# A small binder at the tryptophan site of a DUF2384 protein

A tryptophan sits on a short helix, with leucines nearby and loops rich in asparagine and basic residues on either side. This is our site, on a bacterial DUF2384 domain-containing protein, and facing it is a 74-residue minibinder. Every structure and effect we discuss is computed, judged from a predicted model of the interface rather than measured.

Here is the target: MSLPRLKESTDITGQSGPDLTSDEARSGLAKLITKLFDLWQLSTADRLELLGQSPNSRANLTKYRNGAPLPNLRDLLDRVGWLLSIHKSLRLLYPHNETLRYAWINLRNKAFENLTPLQVMRDDGIIGIAKVSRYLDYQRGR

And here is the starting binder: EDYDDLEIEEITYTKNGEDSITLILAFKDKDGKKYIIEFKRDGDKFELILSNMPDDSEKSAKKLFDKGLKKIKQ

Predicted starting complex, target first:
């Protein structure tokens, strides 16, 4: 607790609150989504598909792992936000079963007509990711 | 295919209500491939909820359910 004021923005300048699309925030998201993809043990192809990126864009995954900020693109940031929300929901639903938590996207699921959540997310793009996220939010609120 | 060769690694048993239970099994086959399956039983109704099993027909799922329950009683 030696340097608390070094990291605060000053009110004197009239600065608004934190910019959630700033380079710093988007770099944090890049690291977070990379960690999640590692925990889900996703192939390179699946990672690019979930981010809505070309299969030829493997270099982007390396940049994100190293903290390069995600491009400030609404589709990408929405995808990442919903993927992180899925992880948050799985932590809340399965707090004591890490094996299930990280395998869940690869299990056939009755709610998705016995497709895996990963298949739903790949097949239906951002809409599929949103469906999976909303399903988990509903399960949490029951 | 006979599921007697599966090694159960984890069992999660939850009583959800008076006649409702949830059972989650994690196990592996003889080649080390890992599987997870979740069942719910409400009274007489049996449901397969989640699975990555190659054969999760009702008959196969019920055999695994019974195997998991026997393991809990041991």

The tryptophan is the target's W104. The binder's L50 rests against it, while I24 and I36 cover the neighbouring L100. The binder's fourth strand runs along the target's loop from R108 to K110, pairing backbone to backbone. Each trial mutates the best design so far, which we call the template, and is compared with it.

## The fourth strand and the hydrophobic patch

Trial 1 changes E to I at position 47 and L to K at position 50, and the modelled interface deteriorates. In the template, E47 forms a salt bridge with the target's K110, and L50 packs against W104, L107 and N109. The variant has no reliable placement on the target. Losing a charge pair and putting a charge against hydrophobic side chains could both hurt, but we cannot separate them.

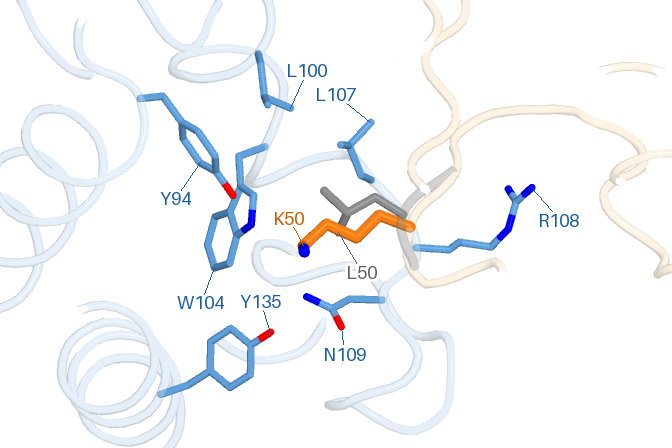
L to K at position 50 near the target's W104, L107 and N109, with the old side chain gray, the new one orange and target residues blue. Dashes in these pictures mark polar contacts in a single prediction; the text counts only contacts that most of the models share.

In trial 2, I to M at position 36, the modelled interface also deteriorates. This isoleucine, on the third strand, lies against the target's T99, L100 and L107. With methionine the docking becomes uncertain, so hydrophobic character alone seems insufficient here.

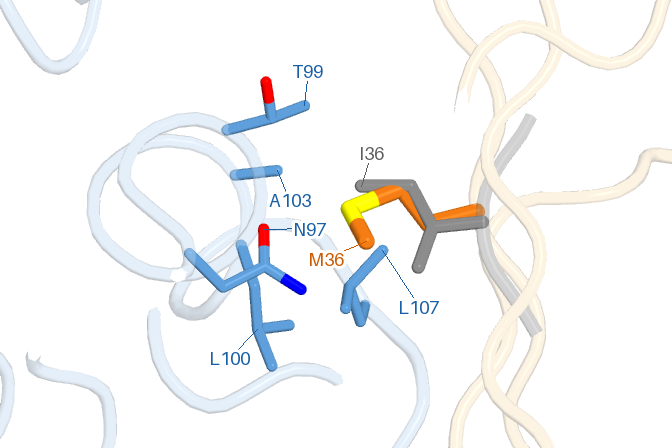
I to M at position 36, beside the target's T99, L100 and L107.

Trial 3 pairs I to V at position 49 with D to E at position 56, and again the modelled interface deteriorates. I49 makes a backbone hydrogen bond with the target's K110, and D56, in a binder loop, forms a salt bridge with R108. Both mutations look conservative, yet no dependable complex emerges, and the old contacts do not tell us which matters.

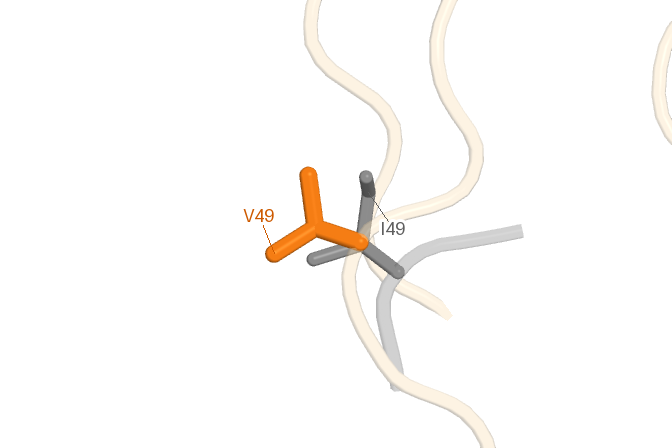
I to V at position 49, with no target residue close enough to be drawn.

## The rim and the centre of the site

Trial 4 brings E to K at position 10 and L to I at position 48, and the modelled interface improves. On the first strand, E10 only grazes the target's N97 and T99. K10 hydrogen-bonds to the backbone of H96 and packs against N97, as suits a long side chain with a donor at its tip. Position 48 just brushes K110 before and after. The new contacts suggest the lysine, although neither mutation is tested alone. Both go into the template.

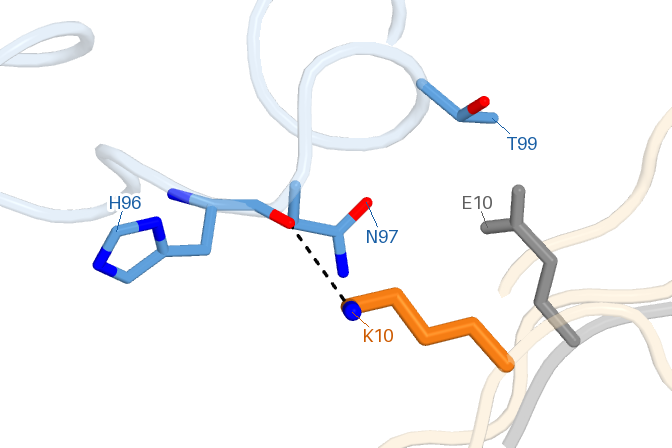
E to K at position 10, with the target's H96, N97 and T99.

With trial 5, I to L at position 36 and I back to L at position 48, the modelled interface deteriorates sharply. I36's packing on T99, L100 and L107 gives way to an unresolved binding mode. Leucine has the same volume but branches differently, which may matter, though the reversal at 48 could contribute too.

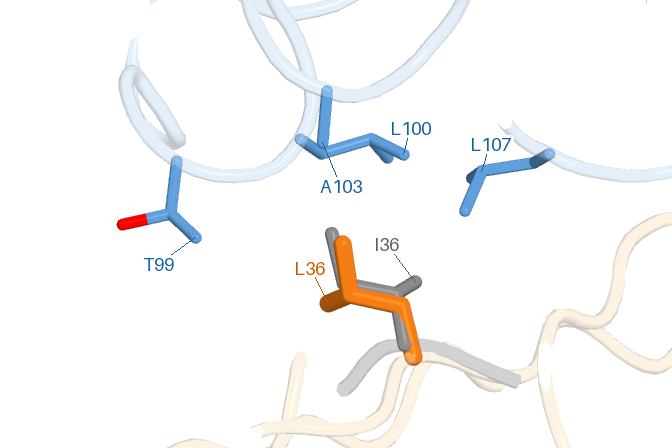
I to L at position 36, facing the target's T99, L100 and L107.

Trial 6 makes one mutation, I to S at position 36, and the modelled interface deteriorates severely. The binder no longer settles convincingly on the target. A small polar serine presumably cannot cover L100 and L107 as isoleucine does.

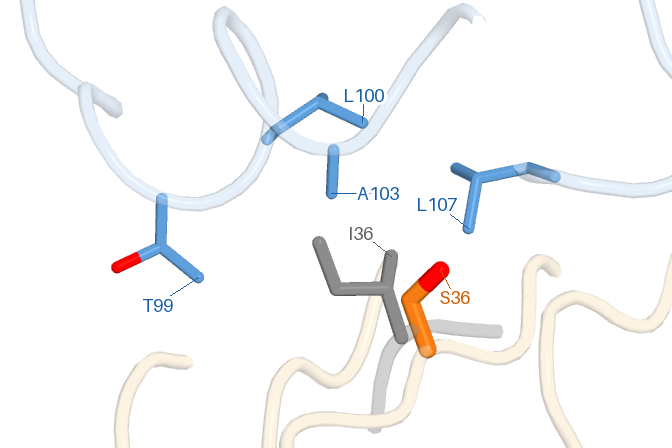
I to S at position 36, laid onto the template's pose near the target's L100 and L107.

The mutation in trial 7 is L to I at position 50, and the modelled interface deteriorates. Isoleucine still packs against the target's L107 and N109, but the contact with W104 is gone. Branching next to the backbone probably leaves it less able to reach the tryptophan.

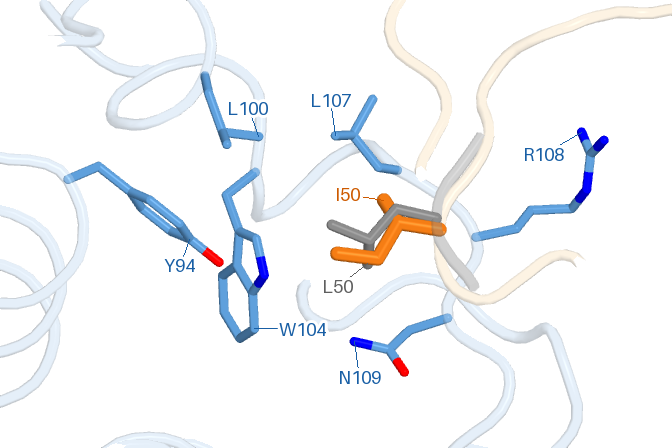
L to I at position 50, among the target's W104, L107 and N109.

For trial 8, S to I at position 51, the modelled interface deteriorates greatly. S51 pairs with the target's R108 through the backbone, and with isoleucine there is no trustworthy arrangement of the two chains. Even a backbone contact may depend on the side chain leaving room for a close approach.

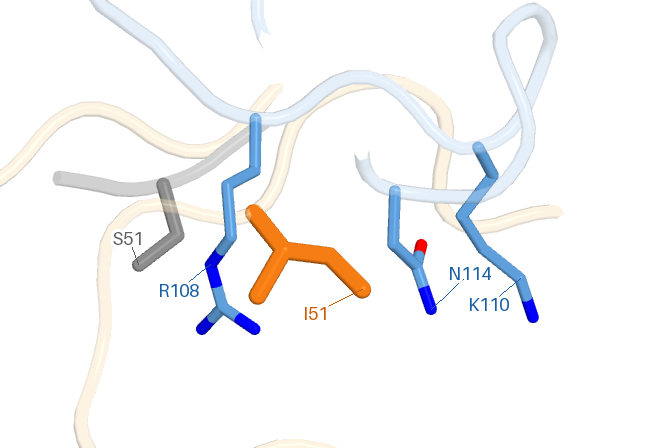
S to I at position 51, with the target's R108, K110 and N114.

Trial 9 combines K back to E at position 10 with I to N at position 36, and the modelled interface deteriorates by a wide margin. The docking is again uncertain. We have removed the lysine that reaches H96 and N97 and put a polar amide against the target's leucines, and either could be costly.

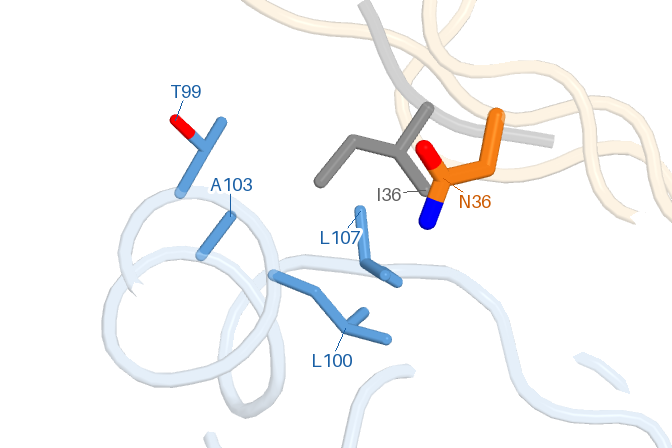
I to N at position 36, laid onto the template's pose by the target's T99, L100 and L107.

## Along the loop from R108 to K110

In trial 10 we have I to S at position 36 and I to W at position 49, and the modelled interface deteriorates drastically. Neither the packing at 36 nor the backbone bond from 49 to the target's K110 can be placed with confidence. Serine alone already causes a large loss, so we learn little about tryptophan at 49.

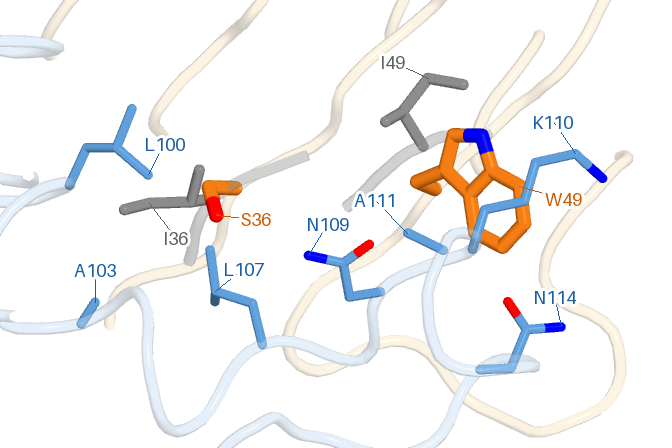
I to W at position 49 and I to S at position 36, laid onto the template's pose near the target's L100, L107 and K110.

Trial 11 is M to W at position 53, and the modelled interface deteriorates heavily. M53, in the loop after the fourth strand, has a backbone hydrogen bond to the target's R108. The variant finds no clear seat on the target. The bulky ring may disturb the loop, but the contacts do not settle the reason.

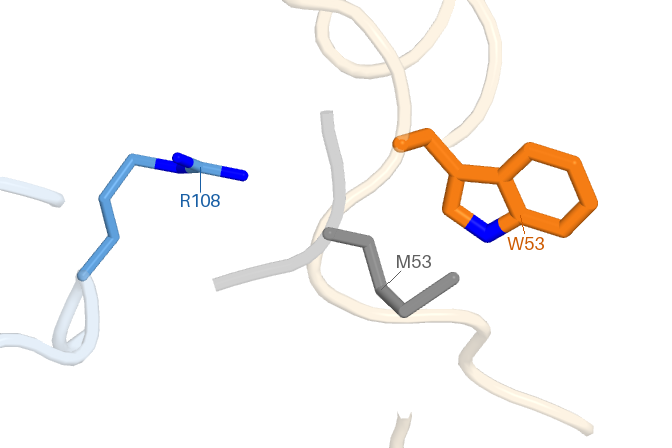
M to W at position 53, laid onto the template's pose beside the target's R108.

With I to R at position 48 in trial 12, the modelled interface deteriorates. Arginine, like isoleucine, only skims the target's K110, and now N114 as well. Elsewhere, the binder's K10 loses its packing on N97. A positive charge near K110 may be unwelcome, and it brings no firm contact in return.

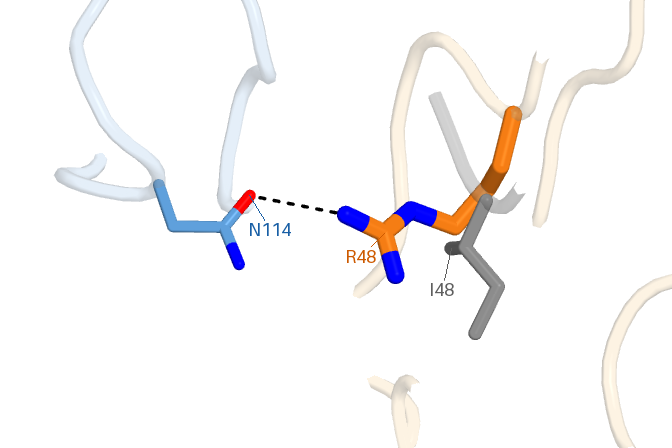
I to R at position 48, near the target's N114.

Trial 13 changes K to G at position 10 and S to L at position 51, and the modelled interface deteriorates steeply. No credible complex is predicted. Glycine has no side chain to reach H96 or N97, while leucine adds bulk where the strand meets R108. Their shares of the loss are unknown.

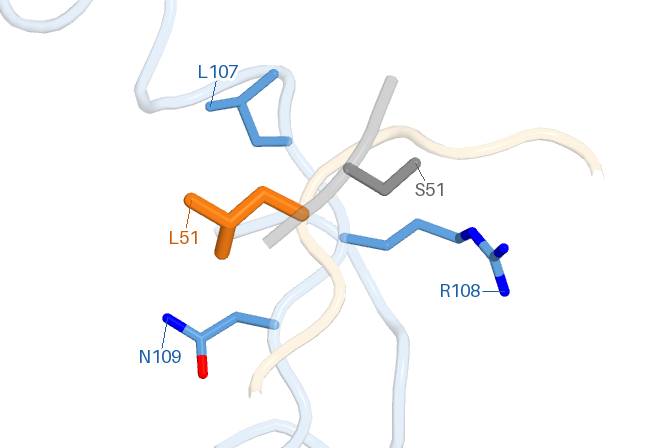
S to L at position 51, alongside the target's L107, R108 and N109.

## Around W104, N97 and R108

In trial 14, L to Q at position 50, the modelled interface improves. Where leucine only packs, glutamine hydrogen-bonds to the target's Y94, W104 and N109 while still lying against L107 and N109. This pocket offers polar partners as well as hydrophobic surface, and a neutral amide that both donates and accepts hydrogen bonds appears to suit it. Q50 joins the template.

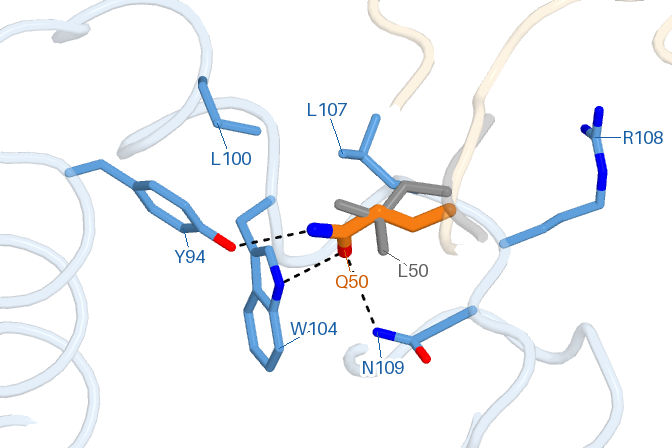
L to Q at position 50, surrounded by the target's Y94, W104, L107 and N109.

Trial 15 takes A to N at position 26, and the modelled interface improves. Alanine, on the second strand, has no consistent contact with the target. Asparagine reaches N97 and forms a hydrogen bond, which plausibly secures the rim that K10 also touches. We carry N26 forward.

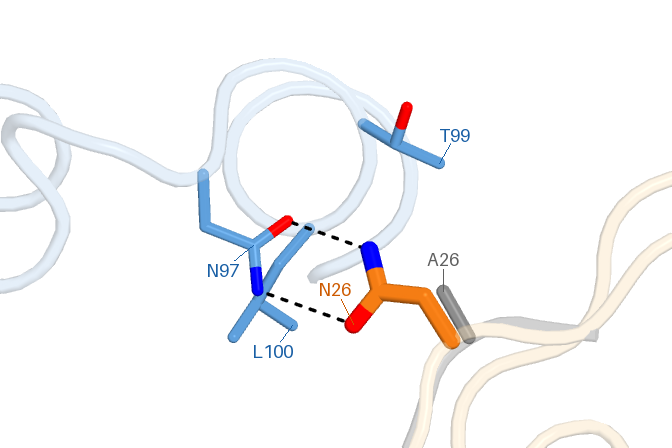
A to N at position 26, opposite the target's N97, T99 and L100.

With Q to T at position 50 in trial 16, the modelled interface deteriorates sharply. All of glutamine's hydrogen bonds vanish, leaving only packing on the target's L107. Other contacts shift: the binder's T12 bonds to N97, I24 meets Y94, and I36 replaces K34 against T99. These do not compensate. Threonine is polar, but apparently too short for this pocket.

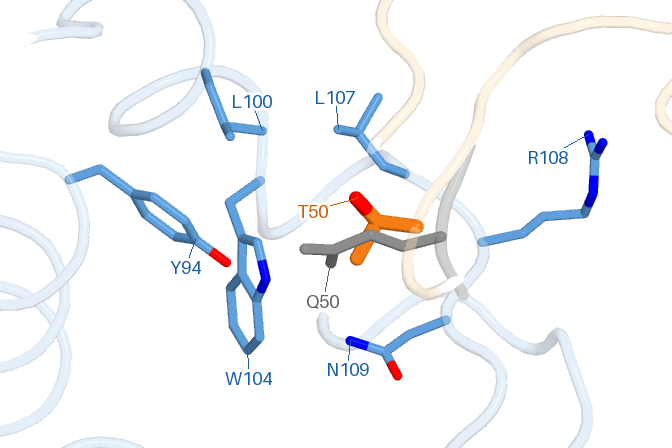
Q to T at position 50, with the target's Y94, W104, L107 and N109.

Trial 17 is S to F at position 51, and the modelled interface deteriorates. Phenylalanine keeps the backbone bond with the target's R108 and adds packing against it, but the binder's D56 loses its salt bridge to that arginine. The binder's K40 also comes close to the like-charged R142, and I36 again replaces K34 against T99. The extra packing seems not to repay the poorer electrostatics.

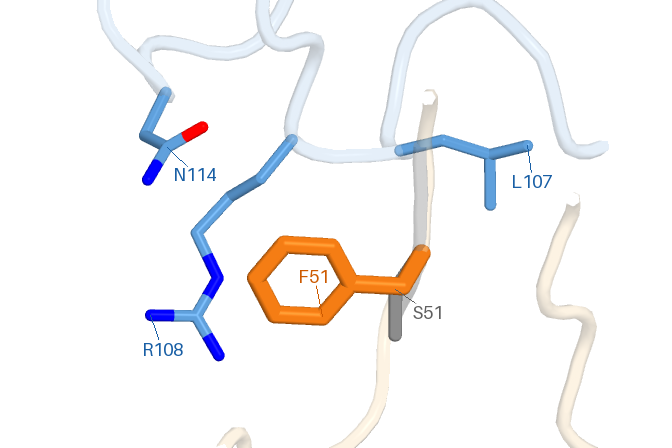
S to F at position 51, next to the target's L107, R108 and N114.

## What this target asks of a binder

The best design overall comes from trial 15. It carries K10, N26, I48 and Q50, and its modelled interface is confidently placed and greatly improved over the start.

Its sequence is: EDYDDLEIEKITYTKNGEDSITLILNFKDKDGKKYIIEFKRDGDKFEIIQSNMPDDSEKSAKKLFDKGLKKIKQ

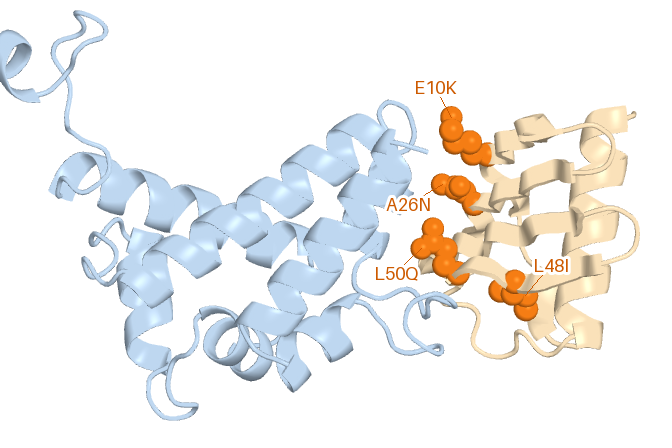
The whole final complex, with the target pale blue, the binder pale orange and side chains that differ from the start as orange spheres.

The predictions favor a hydrophobic patch bordered by hydrogen bonds. The binder's I24 and I36 cover the target's L100, with I36 also on L107, and every design that replaces I36 fares worse, even with another hydrophobic residue. Position 50 prefers glutamine, long and neutral, bonding to Y94, W104 and N109; isoleucine and threonine appear to lack the reach. At the rim, the models favor asparagine at 26 against N97, and lysine at 10 against H96 and N97, though the lysine's benefit is seen only together with I48.

Along the target's basic loop, the favored design keeps backbone hydrogen bonds from positions 49, 51 and 53, flanked by the acidic E47 and D56, which pair with K110 and R108. Here the predictions argue for a small serine at 51, and against large hydrophobic side chains at that position, tryptophan at 53 and arginine at 48.